# Side-chain recognition between a minibinder and a 3-keto-disaccharide hydrolase domain

The target was a 3-keto-disaccharide hydrolase domain-containing protein from Planctomycetia.

Target sequence: MRTLLCFAAFALPSYVSAADADGFTPLFDGKTLDGWTFIVKPDKEGKKADPKTTWSVADGTIRCTGKPNGYMVTKNEFSDYVLRVKWRFPADGKGGNTGVLLHVQDEKYWPTSIEAQLLTGRAGDIFLTNPPDAKLDVDKSRQNPKLERQFFRLETKEPVEKKLGEWNEYEITCKGGDITLVINGVKVNEGKNGNLTKGRIALQSEGAEVHFKDVLVKKLK

Starting minibinder sequence: KKTFAEKFLEELNKVSEKDVKKILKKNVVDYKGKSAKEVAKKLAEEDGEDGQSPQLPYIYTELLDAR

Structure prediction before any mutation:
């Protein structure tokens, strides 16, 4: 009589994303928003909408409705890194406003941070959120004399943004308080000697439907 | 010292409804048949004091140019 031993498989509860050949690991797994926290602007009565009103996942893509205003932010902090984020505005829309917030310091509605701007037609500007708590040295000729916390992107011969509905890529290098912005392979901005050298990374909701995918980080050393 | 919202509203008052419509369209702000100046006023009142809303700086700069 042969005794069959049933093997009890222990399901391991974790799934770990390995770095790719170039050292990038996903901040977004393509399926869930695990690893992110949500900040929602309260209404006039102090109530906060369910984050699922604004943020969802479909077809490997983060879907932002643009309402209410707020952001989704990583649970973990990062210091020296290269960040890649793909974004698009819907083809049948008019574009809009969003941003990548770097070195996020707190969970206030618009937190102390440095913003890599994504407004349709203006992607690549830098904003300081809550200066002087956020500081960055940018070429003075690109500082807006009418609003000192805004730094214009470099002018380019051709537009750097793709058409509505097409995917764009931001590549953002943060190192020792220095920040470099690259859009679709074109360097569009840089700043040096920032006082913020680490923090969380956020994606902004500010009025427009926008989609994100391929949110990847490579830690520098 | 004036807040950004106070500066914004001051400049908004100097600009015509027609020009504010052009500014809001350029910056992808939909006013949905409402007054463009009232929509811009509401944006500044809701976001101009807490923060550092990135949208308002673009509108503000163009208000200064249009006055």
């Amino acid at each position: 009589m042969r005794t069959l031993l049933c093997f009890a498989a222990f399901a391991l509860p974790s799934y770990v994303s390995a770095a790719d050949a170039d050292g990038f690991t996903p901040l977004f797994d393509g399926k869930t928003l695990d690893g992110w926290t949500f900040i929602v602007k309260p209404d006039k009565e102090g109530k906060k909408a369910d984050p699922k009103t604004t943020w969802s996942v479909a077809d490997g893509t983060i879907r932002c409705t643009g309402k209410p205003n707020g952001y989704m932010v990583t649970k973990n902090e990062f210091s020296d890194y290269v960040l890649r984020v793909k974004w698009r505005f819907p083809a049948d829309g008019k574009g809009g406003n969003t941003g990548v917030l770097l070195h996020v310091q707190d969970e206030k509605y618009w937190p102390t941070s440095i913003e890599a701007q994504l407004l349709t037609g203006r992607a690549g500007d830098i904003f300081l959120t809550n200066p002087p708590d956020a500081k960055l040295d940018v070429d003075k000729s690109r500082q807006n004399p009418k609003l000192e916390r805004q730094f214009f992107r470099l002018e380019t011969k051709e537009p750097v943004e793709k058409k509505l509905g097409e995917w764009n890529e931001y590549e953002i290098t943060c190192k020792g308080g220095d920040i470099t912005l690259v859009i679709n392979g074109v360097k569009v901005n840089e700043g040096k000697n920032g006082n913020l050298t680490k923090g969380r990374i956020a994606l902004q909701s500010e009025g427009a439907e926008v989609h994100f995918k391929d949110v990847l980080v490579k830690k520098l050393k | 010292k004036k807040t950004f919202a106070e500066k914004f509203l001051e400049e908004l008052n100097k600009v015509s409804e027609k020009d504010v419509k052009k500014i809001l369209k350029k910056n992808v702000v939909d006013y949905k048949g409402k007054s463009a100046k009232e929509v811009a006023k509401k944006l500044a009142e809701e976001d101009g004091e807490d923060g550092q809303s990135p949208q308002l700086p673009y509108i503000y700069t163009e208000l200064l140019d249009a006055r």

All structures and binding outcomes described here were predicted by computation, and none was measured.

## The binder's loop and the end of its fourth helix

The first round changed the binder's Val28 to Leu. This loop valine rested against the target's Lys94, Gly95 and Gly96. The variant was predicted to bind worse than the starting design, which remained the running best. It could not be placed reliably on the target, so its contacts were unknown. Glycines let a partner come close to the backbone, and the longer leucine may have been too large for so near an approach.

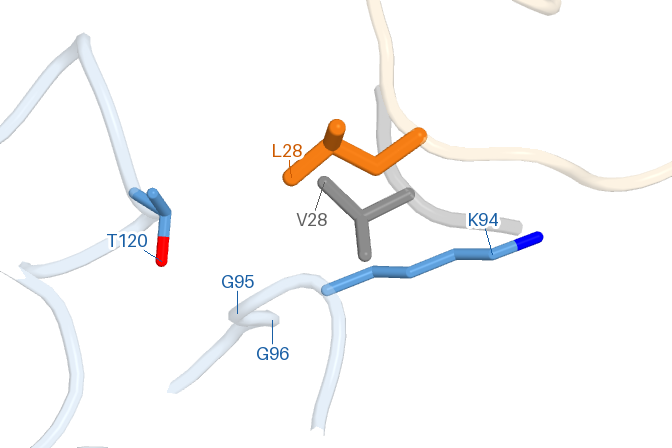
Val28 to Leu beside target Lys94, Gly95, Gly96 and Thr120, with the old side chain in gray, the new one in orange and target residues in blue. In every panel, a dashed line is a polar contact in that particular model; some don't hold up in repeat predictions, and the text doesn't count them.

The second round substituted Leu64 to Gln in the binder's fourth helix, where the leucine lay against target Lys146. Modelled binding was about as strong as in the running best, and the substitution was not kept. Glutamine held the same contact, while binder Pro54 gained one with target Phe127. Position 64 apparently did not require a purely hydrophobic side chain.

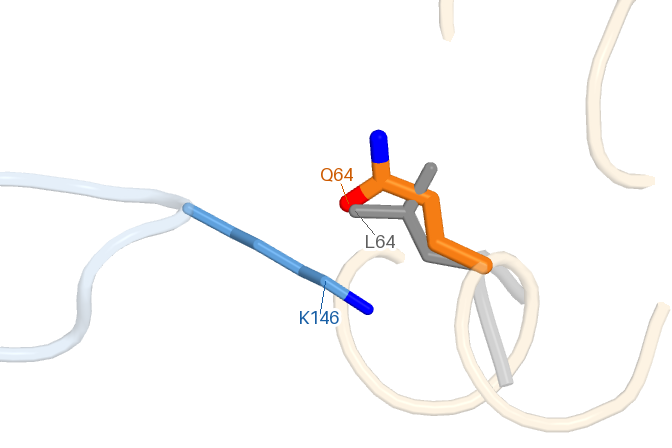
Leu64 to Gln next to target Lys146.

Next came Asp50 to Asn, at a binder loop residue that only grazed target Tyr109. The prediction placed the variant below the running best, and no dependable bound arrangement emerged. So faint a contact did not explain the loss, although the negative charge may have helped to organize the loop.

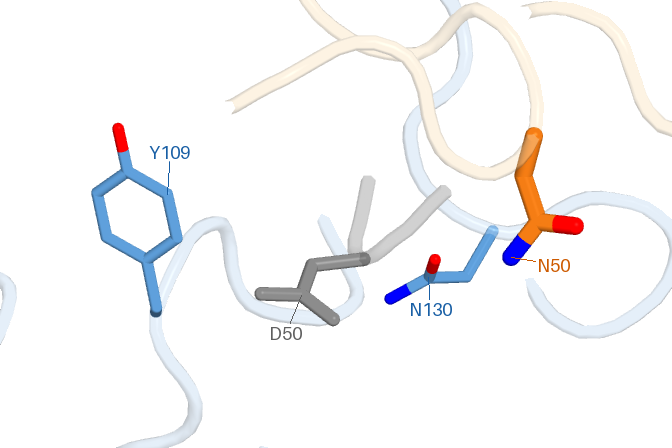
Asp50 to Asn, overlaid on the earlier design's pose, near target Tyr109 and Asn130.

## The fourth helix and the loop before it

The fourth round changed Tyr58 to Phe. From the binder's fourth helix, the tyrosine nestled among target Gln117, Leu119, Arg122, Asp125 and Phe127 and formed a hydrogen bond with Asp125. The variant was predicted to bind far worse, and its position on the target became uncertain. Phenylalanine lacks only the hydroxyl, so the bond to Asp125 was probably important. A bare ring would leave that carboxylate covered but without its partner.

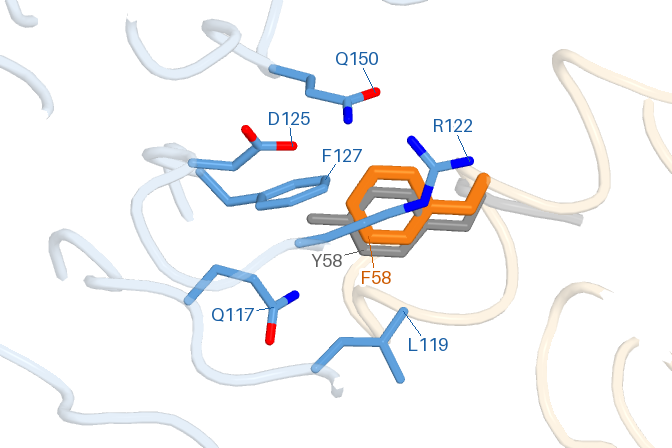
Tyr58 to Phe among target Gln117, Leu119, Arg122, Asp125, Phe127 and Gln150.

In the same helix, the substitution Gln55 to Tyr replaced a side chain that brushed target Asn97 and Glu206. The computed association was far weaker than in the running best. With no trustworthy model of the complex, the cause could only be inferred: a bulky, rigid ring may not have fitted where a flexible amide had.

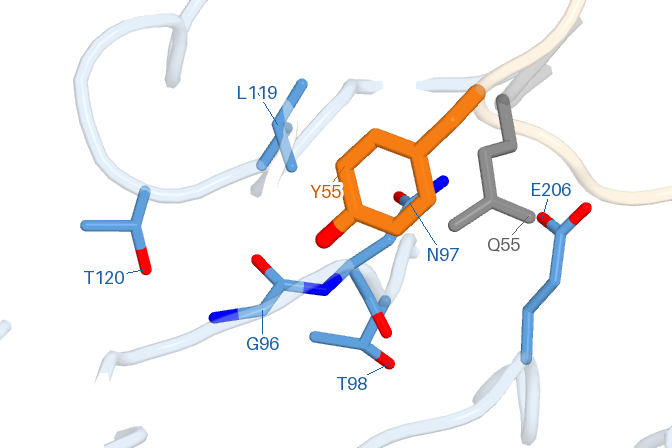
Gln55 to Tyr, superimposed on the earlier design's pose, near target Gly96, Asn97, Thr98, Leu119, Thr120 and Glu206.

The sixth round took the binder's Lys32 to Phe, at a loop position with no lasting contact with the target. The calculation ranked this variant below the running best and gave it no well-defined placement. The contacts offered no explanation, though exchanging a charge for an aromatic ring could have disturbed the loop itself.

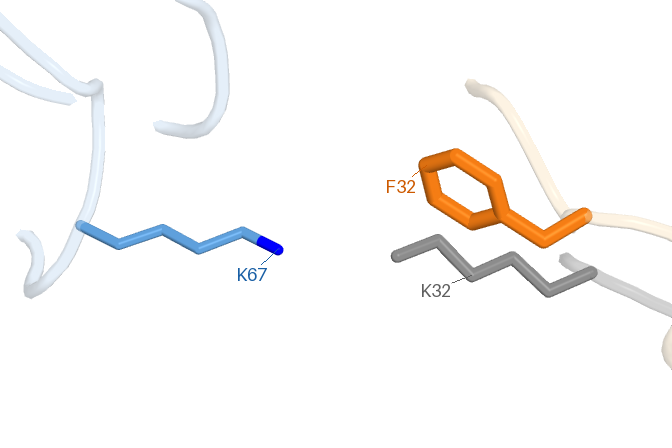
Lys32 to Phe near target Lys67.

Thr61 to Asn altered a residue of the binder's fourth helix that was hydrogen-bonded to target Asn144. The variant was expected to bind far worse, and the modelling did not settle on a complex. Asparagine can also form hydrogen bonds, so polarity alone was evidently insufficient, and threonine's compact, branched shape may have mattered. The starting design was still the running best.

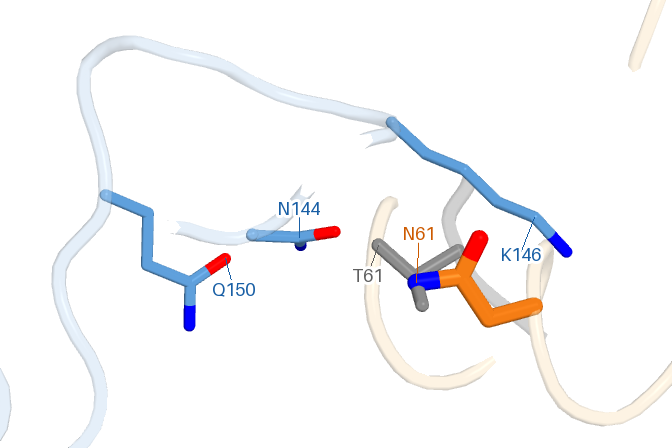
Thr61 to Asn near target Asn144, Lys146 and Gln150.

The eighth round changed Pro57 to Asn, within the same helix, where the proline pressed against target Phe127 and Leu147. Predicted binding was stronger than in the running best, and the substitution was carried forward. Asn57 kept the Leu147 contact but left Phe127. Elsewhere, binder Val28 reached target Leu119, and binder Pro54 traded target Glu115 for Phe127. Tyr58 ceased to lean on Asp125, and Thr61 lost its hydrogen bond to Asn144, which suggested that this bond was dispensable. Proline lacks the backbone NH that a helix normally uses, so its removal may have let the helix settle more favorably.

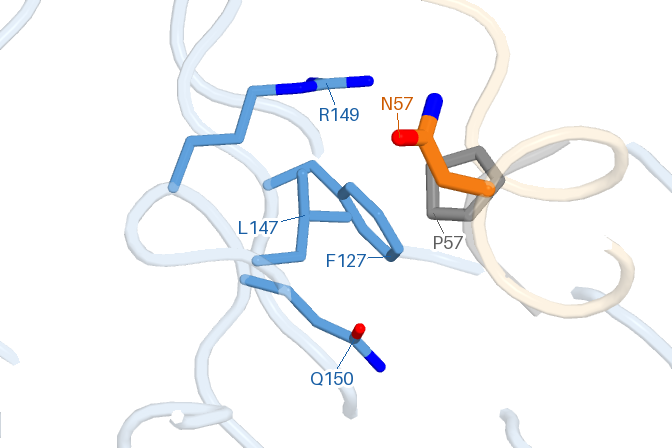
Pro57 to Asn near target Phe127, Leu147, Arg149 and Gln150.

## Around the target's Arg122

The ninth round, built on the Asn57 design, substituted Glu62 to Lys. This glutamate in the binder's fourth helix formed a salt bridge with target Arg122. The prediction put the variant below the running best. Lys62 found no stable partner, and binder Lys26 and Asn27 also lost their contacts with Arg122, including the Asn27 hydrogen bond. Val28 parted from target Leu119, while Thr61 gained a contact with target Leu147. Reversing the charge probably turned attraction into repulsion and loosened the neighboring contacts.

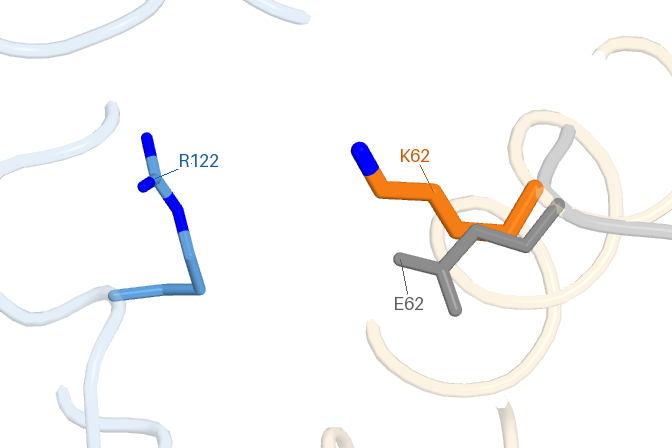
Glu62 to Lys opposite target Arg122.

Lys26 to Arg, in the binder's second helix, replaced a positive side chain lying close to the likewise positive target Arg122. The variant was predicted to bind about equally well and was set aside. Arg26 made no persistent target contact, and the contacts of binder Val28 with Leu119 and of binder Tyr58 with Gln150 disappeared. Any relief of repulsion may have been small, or offset by these losses.

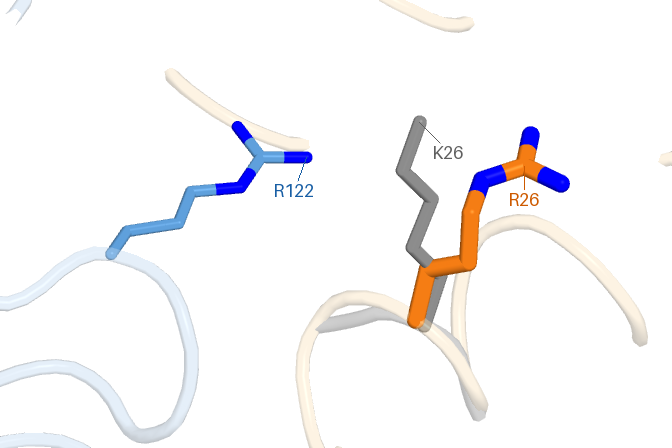
Lys26 to Arg near target Arg122.

The eleventh round changed Glu62 to Asp, shortening the binder side chain that paired with target Arg122. The modelled interaction was stronger than in the running best, so Asp62 joined Asn57. The salt bridge persisted, and the contacts alone did not account for the gain. Aspartate may have held the charge at a better distance, with less flexibility to lose on binding. Together with the lysine variant, this pointed to a preference for a short acidic residue.

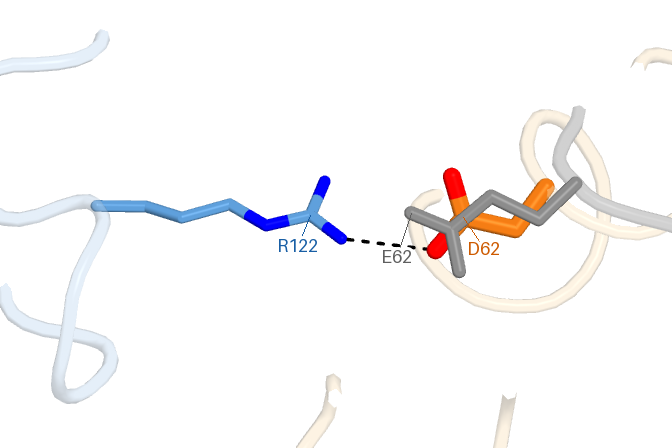
Glu62 to Asp opposite target Arg122.

## Contacts with the target's Lys41, Lys146 and Phe127

The twelfth round substituted Glu46 to Lys in the binder's third helix, where the glutamate used its backbone to form a hydrogen bond with target Lys41. Computation placed the variant level with the running best, and it was not adopted. Lys46 made the same bond, which probably survived the charge reversal because it did not involve the binder's side chain.

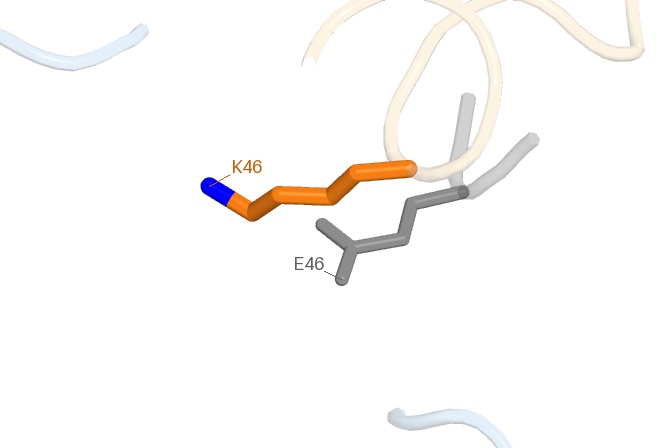
Glu46 to Lys, with no target residue close enough to be drawn.

Glu46 to Gln then neutralized the same binder residue, whose main chain was bonded to target Lys41. This variant was expected to bind about as well as the running best, so glutamate stayed. The backbone hydrogen bond again remained. With negative, positive and neutral residues faring alike, charge seemed to matter little at this position.

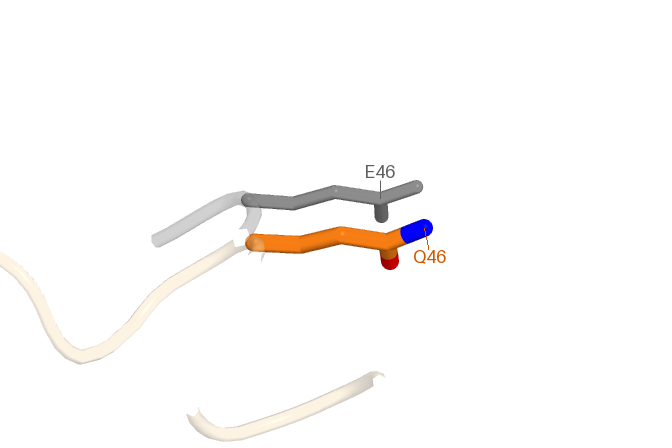
Glu46 to Gln, shown without target residues because none lies near enough.

The fourteenth round changed the binder's Leu64 to Ile, at the fourth-helix contact with target Lys146. Predicted binding was about as strong as in the running best, and leucine was retained. Isoleucine lay against Lys146 just as leucine and glutamine had. The lysine's long, flexible chain could presumably adapt to differently shaped neighbors.

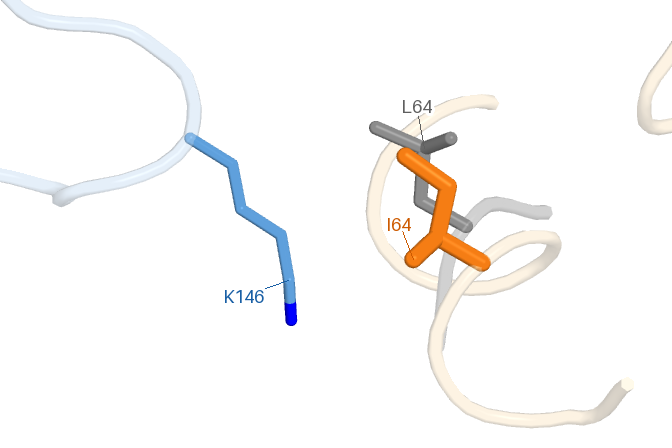
Leu64 to Ile next to target Lys146.

Pro54 to Ser altered a residue near the start of the binder's fourth helix, which in the running best rested on target Phe127. The prediction placed the variant above the running best, and the substitution was kept. Ser54 preserved the Phe127 contact and added a hydrogen bond to target Gln117. Serine was probably small enough to occupy the same space while offering a polar interaction that proline's ring could not.

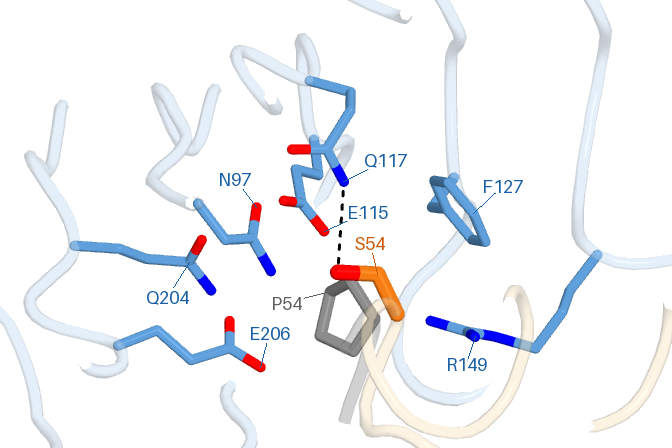
Pro54 to Ser among target Asn97, Glu115, Gln117, Phe127, Arg149, Gln204 and Glu206.

## The interface as a whole

The best design overall combined Pro57 to Asn, Glu62 to Asp and Pro54 to Ser. It was predicted to bind far better than the starting design, and its interface was modelled with confidence.

Final minibinder sequence: KKTFAEKFLEELNKVSEKDVKKILKKNVVDYKGKSAKEVAKKLAEEDGEDGQSSQLNYIYTDLLDAR

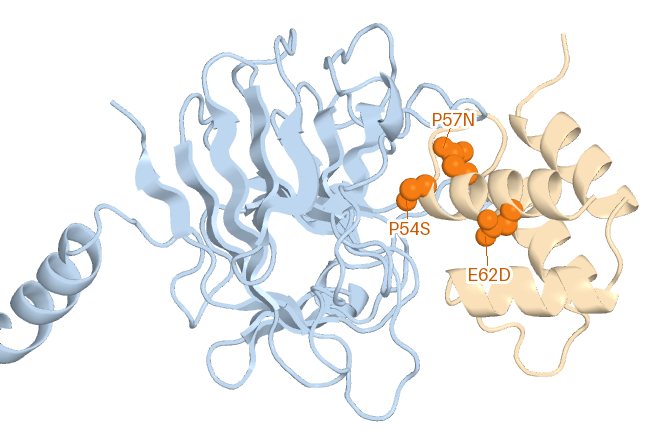
The whole final complex, with the target in pale blue, the binder in pale orange and the side chains that differ from the start as orange spheres.

The predictions favored an interface centered on the binder's fourth helix. They called for tyrosine at position 58, with its hydroxyl directed at target Asp125, and an acid at 62, preferably aspartate, facing target Arg122. Small polar residues were preferred to proline at 54 and 57: in the best design, Ser54 formed a hydrogen bond with target Gln117, and Asn57 formed one with target Arg149 while touching Leu147. Threonine was favored at 61, by then lying against target Lys146, as was valine at 28, against the target's glycine loop and Leu119.

Around this core, the model paired binder Asp47 and Asp65 with target Lys41 and Lys146, and binder Asn27, Gln52 and Ser53 formed hydrogen bonds with target Arg122, Asn130 and Glu206, respectively. None of these binder positions was varied, so their importance remained untested. Positions 26, 46 and 64 tolerated the alternatives tried.

The predictions argued most strongly against removing the Tyr58 hydroxyl, placing tyrosine at 55 or placing asparagine at 61. They also disfavored a positive charge at 62, the longer leucine at 28, phenylalanine at 32 and neutralizing Asp50 with asparagine.